Biochemist: The target is a phage tail assembly protein from Pseudomonadota, possibly just one domain of it: MDITLKHPVKLATGQTIGKVTLRRPKVKDLKAAQRVSDKAEEQELALIALLAGLTPEDIEELDLADYKAIAESFRAMLDTQG

The starting nanobody, numbered sequentially along its chain, is: QVQLQESGGGLVQAGDSLRLSCTTSGSSVRYYNMGWFRQAPGEEREFGASISIFGTTEYADSVKGRFTISRDNAKNTVYLQMNSLKAEDTAVYYCAAAVMAGSSRLGLADYWGQGTQVTVSS

Backbone model:
Amino acid sequence: MDITLKHPVKLATGQTIGKVTLRRPKVKDLKAAQRVSDKAEEQELALIALLAGLTPEDIEELDLADYKAIAESFRAMLDTQG
Amino acid sequence: QVQLQESGGGLVQAGDSLRLSCTTSGSSVRYYNMGWFRQAPGEEREFGASISIFGTTEYADSVKGRFTISRDNAKNTVYLQMNSLKAEDTAVYYCAAAVMAGSSRLGLADYWGQGTQVTVSS
Repeated sequence: MDITLKHPVKLATGQTIGKVTLRRPKVKDLKAAQRVSDKAEEQELALIALLAGLTPEDIEELDLADYKAIAESFRAMLDTQG
Repeated sequence: QVQLQESGGGLVQAGDSLRLSCTTSGSSVRYYNMGWFRQAPGEEREFGASISIFGTTEYADSVKGRFTISRDNAKNTVYLQMNSLKAEDTAVYYCAAAVMAGSSRLGLADYWGQGTQVTVSS
């Protein structure tokens, strides 16, 4: 699932991206994210970073509106029809 | 569109317990970070409790140890169990649903209920 960024972001590598691609989450991804912190916002951020193939620090640099759009897309991936 | 409806409010005495319910329609409660906020007369709405899509809970210091948030996905409902109620807990209690997790971001919640009054008399 591709999310086009309204505000392109410069990654720690120096690369600027205008798009984030999320793969579908697996159970192991949820477990890995839960181990990062006992705080829900950090668990969510870690999961998004993992699914995007980015670091949590890179995700932290996103415009908040773009982060919200990514979070909406993640939620939609879990909300299967039916 | 997600609709939230609170119930279970009322008038109780200090020391009593009360359980609030928030039923969602239009989507499943399991896909949202859910929370309870409250607003006392003349004050701003303040965070009370939250439960994330991961099941992780957070509480304001003023209610920690007395309030418990829980989620029943089968009933599409979130609960707030309020024990050892104090007069300072008197407020309108609002259910909120958000895409983003975390108590600081739940104040930017996407959906709000109409509120249910809780009055705690001394």

Structural biologist: Every structure here is computed, as is every verdict on whether binding rises, falls or holds; none is measured.

Biochemist: The first design is S52→A, in the binder's CDR2. What does it do?

Structural biologist: The serine only grazes target A40. The mutation is predicted to improve binding, so this design becomes the baseline. Alanine grazes A40 too, but the surroundings shift: binder F54 trades target E44 for F74, binder I53 eases away from F74, and binder Y32 loses its hydrogen bond to target R75. Dropping the hydroxyl may let the loop settle differently, though the contacts offer no clear explanation.

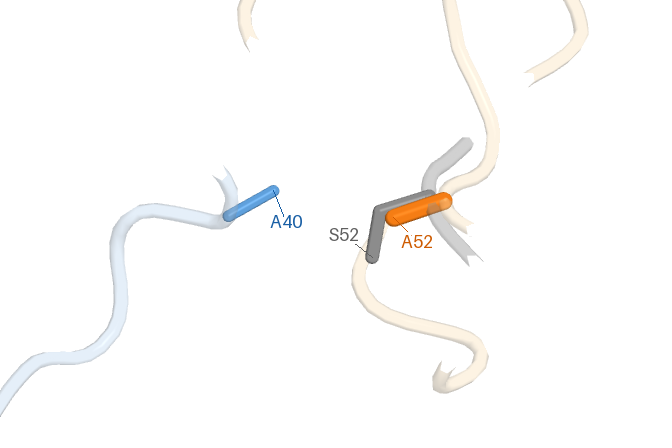
S52→A beside target A40, with the old side chain in gray, the new one in orange and target residues in blue. In every panel, a dashed line is a polar contact in that particular model; some don't hold up in repeat predictions, and the text doesn't count them.

Biochemist: What about S27→R in CDR1?

Structural biologist: S27 lightly brushes target R75 and D79. This design ranks lower than the baseline. Binder Y31 gains a hydrogen bond to D79, but the new arginine sits near R75, and binder E58 approaches target E41. Repulsion between like charges probably outweighs the gain.

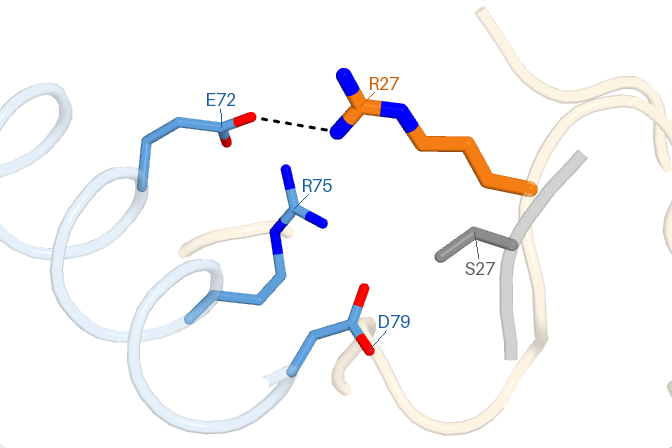
S27→R with target E72, R75 and D79.

Biochemist: And T56→L, in CDR2?

Structural biologist: The threonine rests against target A40 and hydrogen-bonds to Q43. With leucine, the nanobody is predicted to bind far worse, and no reliable pose emerges. Leucine is larger and has no hydroxyl to offer Q43, which suggests this spot suits a small hydrogen-bonding side chain.

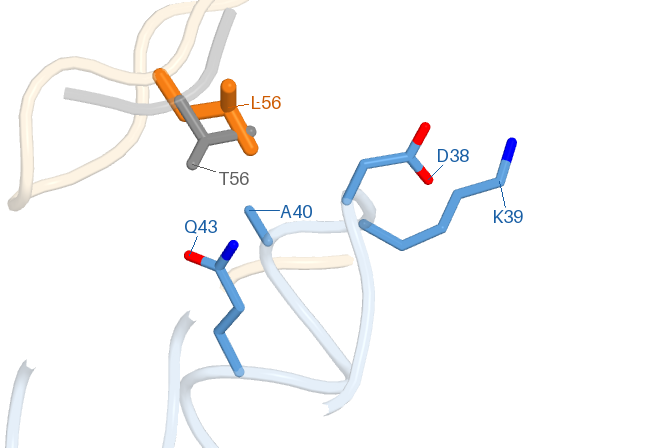
T56→L with target D38, K39, A40 and Q43.

Biochemist: Suppose F54→V and T56→D come together.

Structural biologist: F54 lies against target L30, Q43, L47 and F74, while T56 meets A40 and Q43. The calculation strongly disfavors the pair and cannot place the binder with confidence. Valine may be too short for that largely hydrophobic patch, and aspartate brings negative charge near target D38. Either could be responsible.

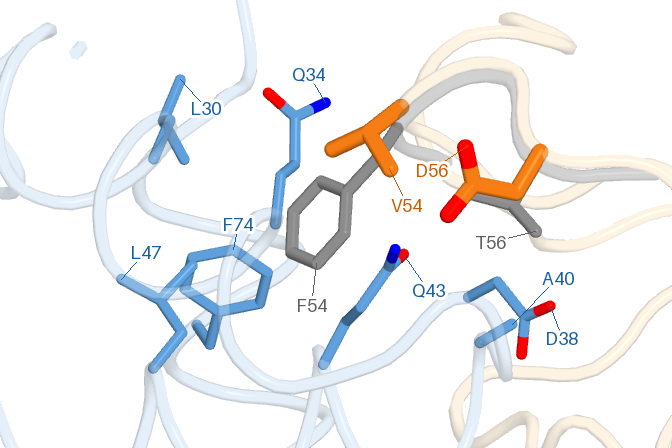
F54→V and T56→D laid onto the baseline's pose, with target L30, D38, A40, Q43, L47 and F74.

Biochemist: What happens with A101→G in CDR3?

Structural biologist: A101 nestles against target A40 and E44, and its backbone hydrogen-bonds to E44. The mutation is predicted to destabilize the complex severely, leaving no trustworthy pose. Glycine could in principle make the same bond, so the likelier costs are the missing methyl group and a floppier loop.

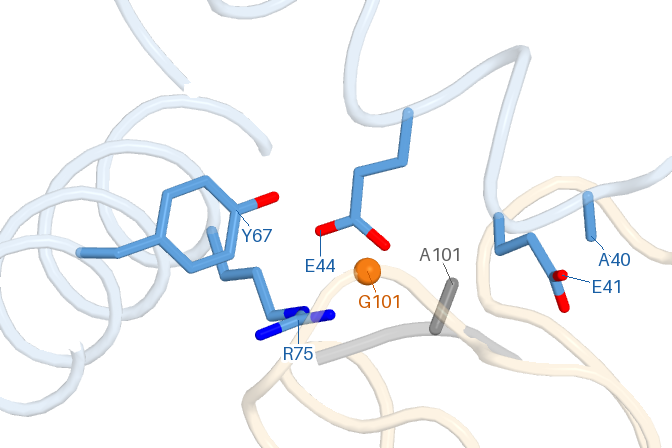
A101→G with target A40, E41 and E44.

Biochemist: And next door, G102→R?

Structural biologist: The glycine makes only glancing contact with target E41. The design ranks far lower. The arginine lies against E41, as binder A101 now does, but forms no salt bridge. These contacts don't explain the drop; an opposite charge nearby is evidently no guarantee of a better prediction.

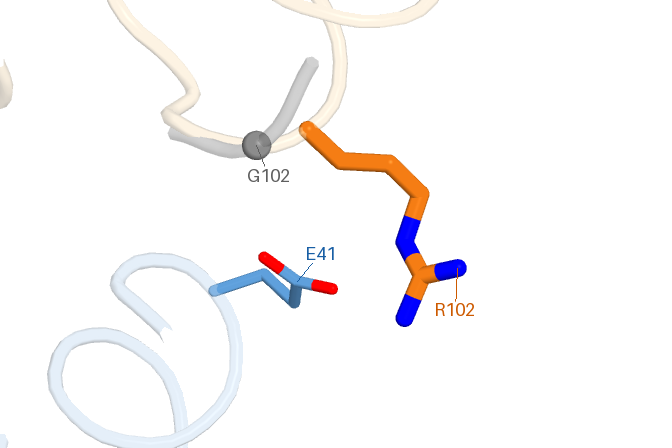
G102→R beside target E41.

Biochemist: How does Y31→T in CDR1 fare alongside L106→R in CDR3?

Structural biologist: Y31 leans on target L78 and D79 and hydrogen-bonds to the L78 backbone; L106 has no lasting contact with the target. The calculation favors this design, and both mutations enter the baseline. T31 keeps L78 and D79 and adds packing and a hydrogen bond with target R75, while binder A101 picks up target E41. R106 stays clear of the target. The threonine's bond is a plausible reason, but neither mutation is tested alone.

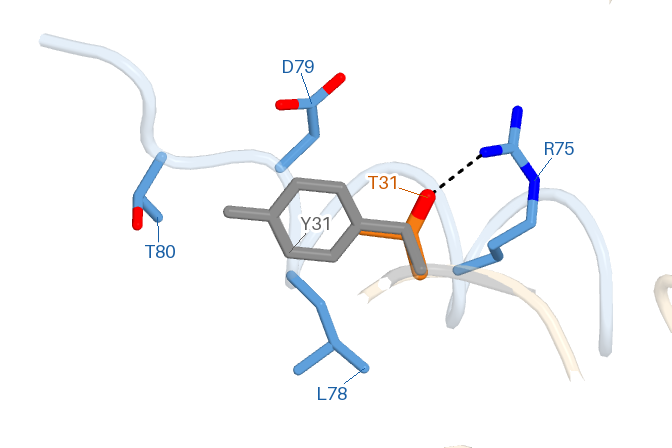
Y31→T with target R75, L78, D79 and T80.

Biochemist: Now take S27→A and Y32→H in CDR1, with F54→L.

Structural biologist: S27 skims target R75 and D79, Y32 rests on R75, and F54 covers L30, Q43, L47 and F74. Together the mutations are predicted to impair binding. A27 drifts out of contact, H32 still meets R75, and L54 gives up F74 while its backbone hydrogen-bonds to target Q34. Binder R106 gains a salt bridge with target E41, but binder T31 loses its bond to R75. That weakened CDR1 contact may be the cost, though no single mutation can be blamed.

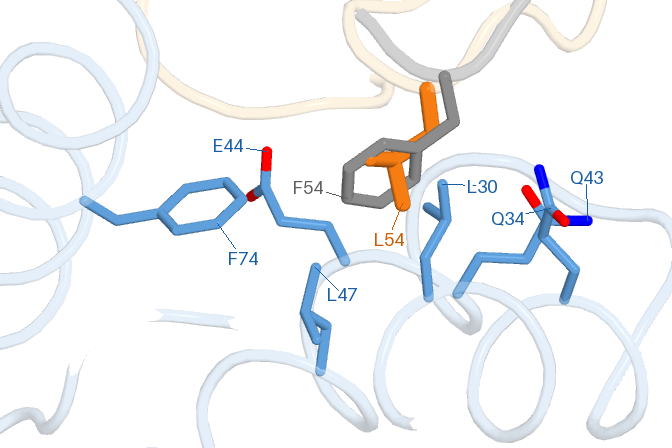
F54→L with target L30, Q34, Q43, L47 and F74.

Biochemist: What does V99→T do in CDR3?

Structural biologist: The valine sits against target A71 and E72, on a helix. Despite the similar shape, threonine is predicted to bind much worse. It keeps both contacts and even hydrogen-bonds to E72. Perhaps that bond fails to repay the cost of stripping water from a hydroxyl where a methyl group used to fit.

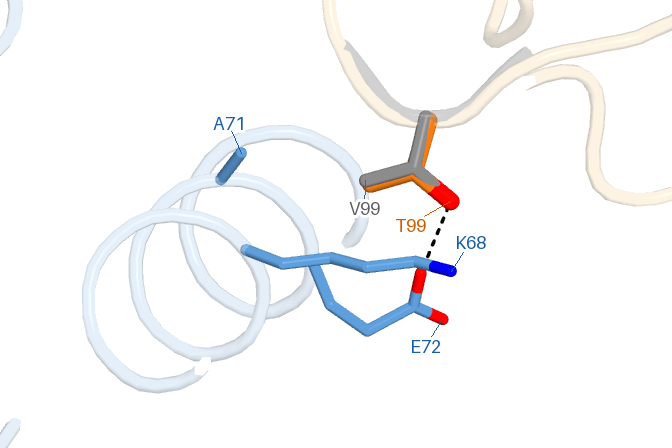
V99→T with target K68, A71 and E72.

Biochemist: What if F54→L comes with S28→P in CDR1 and G102→A?

Structural biologist: F54 again starts against target L30, Q43, L47 and F74; S28 just brushes D79, and G102 brushes E41. This combination is predicted to stabilize the complex and becomes the baseline. P28 now presses against D79, and A102 against E41. L54 contacts L30 and Q34, with a backbone hydrogen bond to Q34. Binder T31 packs less against target R75 but keeps its hydrogen bond. Proline and alanine may stiffen their loops while filling small gaps, although the credit belongs to the set.

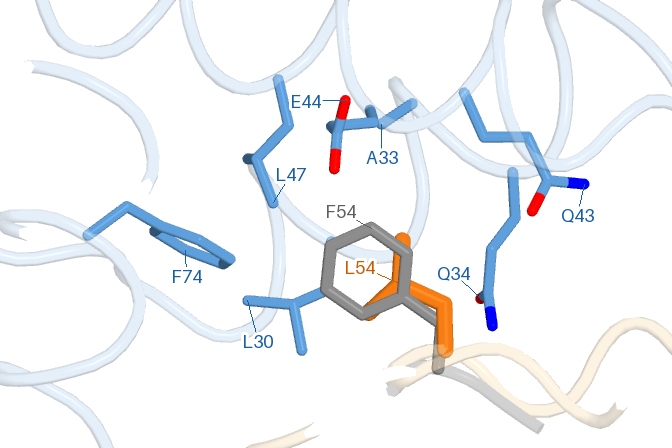
F54→L with target L30, A33, Q34, Q43, L47 and F74.

Biochemist: How about Y32→Q with M100→T in CDR3?

Structural biologist: Y32 lies along target R75, and M100 against Y67 and K68. The design ranks far below the baseline. Q32 hardly reaches R75, and T100 retains only Y67. CDR1 rearranges: binder R30 gains a salt bridge to target D79 but loses its bond to the L78 backbone, P28 leaves D79, and T31 swaps its bond to R75 for a backbone one. Binder I53 also moves against R75. The aromatic ring may have been holding this region in place, but this design alone cannot separate the mutations.

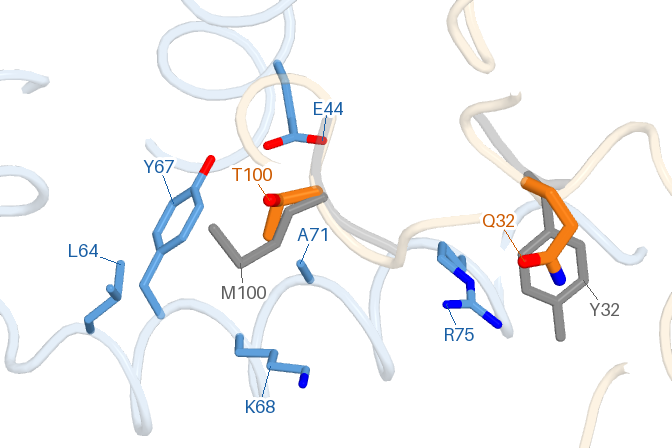
M100→T and Y32→Q with target Y67, K68 and R75.

Biochemist: And N33→M in CDR1, with L54→D and R106→M?

Structural biologist: N33 is at the fringe of target E44, L54 engages L30 and Q34, and R106 has no stable partner on the target. The trio is predicted to impair binding greatly, with no dependable pose. A charged aspartate against hydrophobic L30 is the natural suspect, though either methionine could contribute.

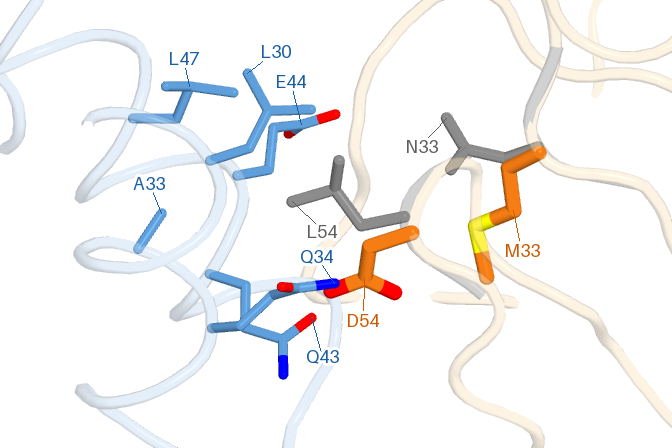
L54→D and N33→M laid onto the baseline's pose, with target L30, Q34 and E44.

Biochemist: What about I53→F and T56→I in CDR2, plus R106→N?

Structural biologist: I53 grazes target F74 and L78, T56 has its contact with A40 and bond to Q43, and R106 is free of the target. The calculation heavily disfavors this design. F53 packs more fully against F74 and L78, I56 spreads across target D38, K39, A40 and Q43, and N106 stays clear. But the hydrogen bond to Q43 is gone. Binder L54 slides from target Q34 toward Q43, and binder A101 and A102 lose packing with target E44 and E41, respectively. As with leucine at 56, the missing hydroxyl may matter, although it isn't isolated here.

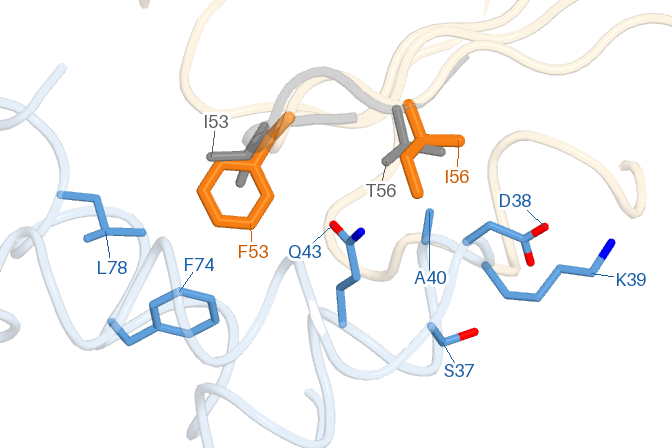
T56→I and I53→F with target D38, K39, A40, Q43, F74 and L78.

Biochemist: Consider V99→W with R106→Y.

Structural biologist: V99 fits against target A71 and E72, while R106 makes no consistent contact. The pair is predicted to bind far worse. W99 reaches target K68, E72 and R75 but loses A71, Y106 only skims E41, and binder L54 loses packing with target Q34. Tryptophan may be too large for valine's niche, though the tyrosine could share the blame.

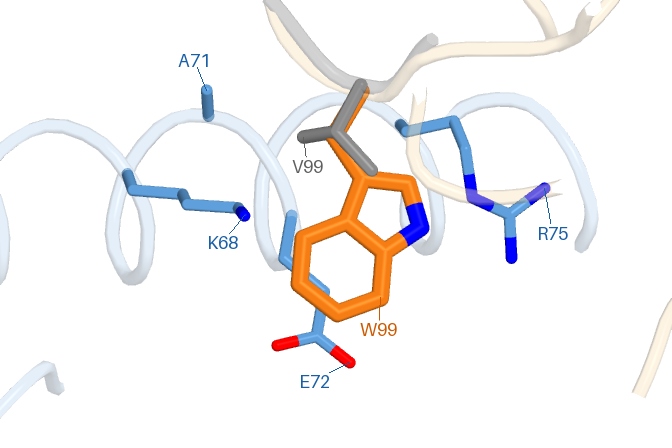
V99→W with target K68, A71, E72 and R75.

Biochemist: What comes of R30→S and T31→Y in CDR1, with A101→S?

Structural biologist: Binder R30 hydrogen-bonds to the target's L78 backbone. T31 bonds to target R75 and touches L78 and D79, and A101 sits among A40, E41 and E44, its backbone bonded to E44. The design is predicted to destabilize the complex sharply, and its pose is uncertain. Earlier baselines accommodate Y31, so suspicion falls more on shortening R30 or making the snug position 101 polar.

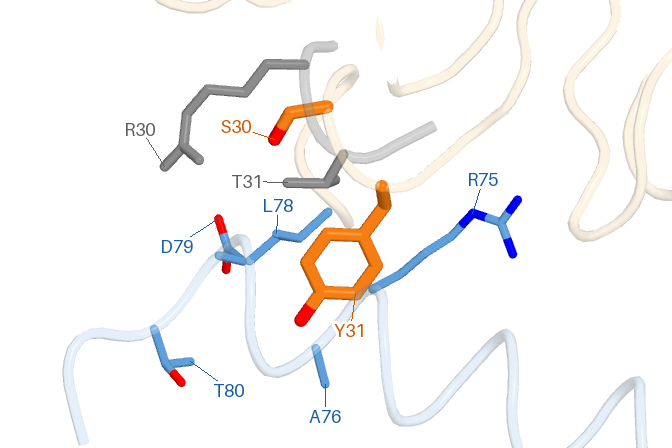
T31→Y and R30→S with target R75, L78 and D79.

Biochemist: And M100→T on its own?

Structural biologist: The methionine contacts target Y67 and K68. This design ranks about level with the baseline, which stays in place. Threonine keeps both contacts, although binder L54 and A101 lose packing with target Q34 and E44, respectively. So the steep drop with the earlier pair probably comes from Y32→Q, alone or in combination.

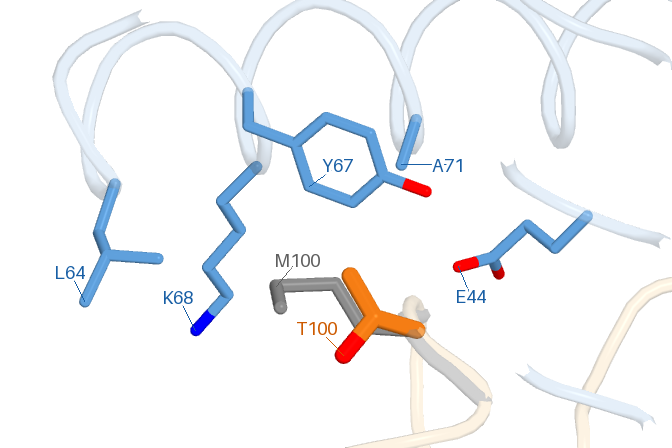
M100→T with target L64, Y67, K68 and A71.

Biochemist: What does A102→Y do?

Structural biologist: A102 rests against target E41. Predicted binding is essentially unchanged, and the baseline keeps alanine. Tyrosine simply takes over the E41 contact. There seems to be room here, so size alone is unlikely to explain the earlier arginine result.

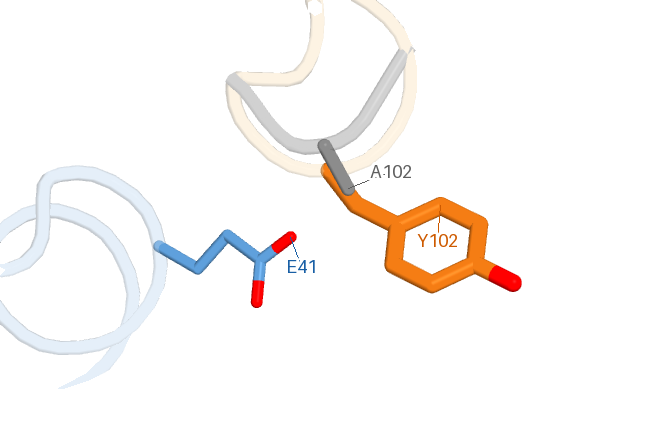
A102→Y beside target E41.

Biochemist: Which design comes out best overall?

Structural biologist: The one carrying S28→P, Y31→T, S52→A, F54→L, G102→A and L106→R. It ranks far higher than the starting nanobody, and its interface is predicted with confidence: QVQLQESGGGLVQAGDSLRLSCTTSGSPVRTYNMGWFRQAPGEEREFGASIAILGTTEYADSVKGRFTISRDNAKNTVYLQMNSLKAEDTAVYYCAAAVMAASSRRGLADYWGQGTQVTVSS

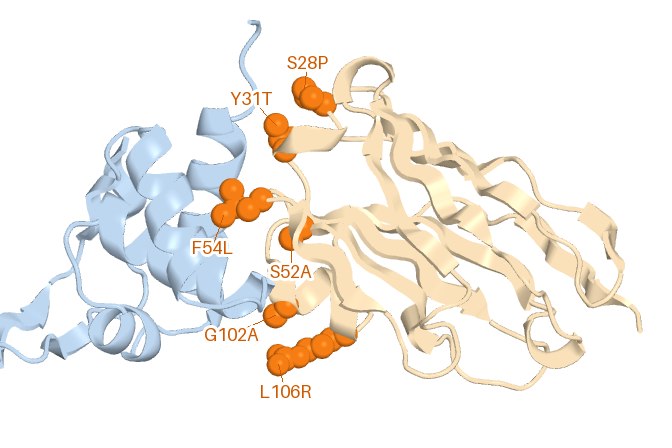
The whole final complex, with the target in pale blue, the binder in pale orange and side chains that differ from the start as orange spheres.

Biochemist: So what does this target want from a binder?

Structural biologist: The predictions favor small, closely fitting side chains at the center: a compact nonpolar valine at binder position 99 against target A71 and E72, alanine at 101 with its backbone bonded to target E44, and threonine at 56 bonded to target Q43. Position 54 suits leucine or phenylalanine against target L30. In CDR1, the favored arrangement has binder Y32 and T31 engaging target R75, R30 bonding to the L78 backbone, and P28 against D79. Binder D110 keeps a salt bridge to target K68. There is more latitude at 100, which takes methionine or threonine, and at 102, which takes alanine or tyrosine.

Single mutations argue against arginine at 27 or 102, leucine at 56, threonine at 99 and glycine at 101. Combinations suggest, less firmly, avoiding valine or aspartate at 54, tryptophan at 99 and the loss of tyrosine at 32. Here the predictions do not favor an extra hydrogen bond or salt bridge when it comes at the expense of the existing fit.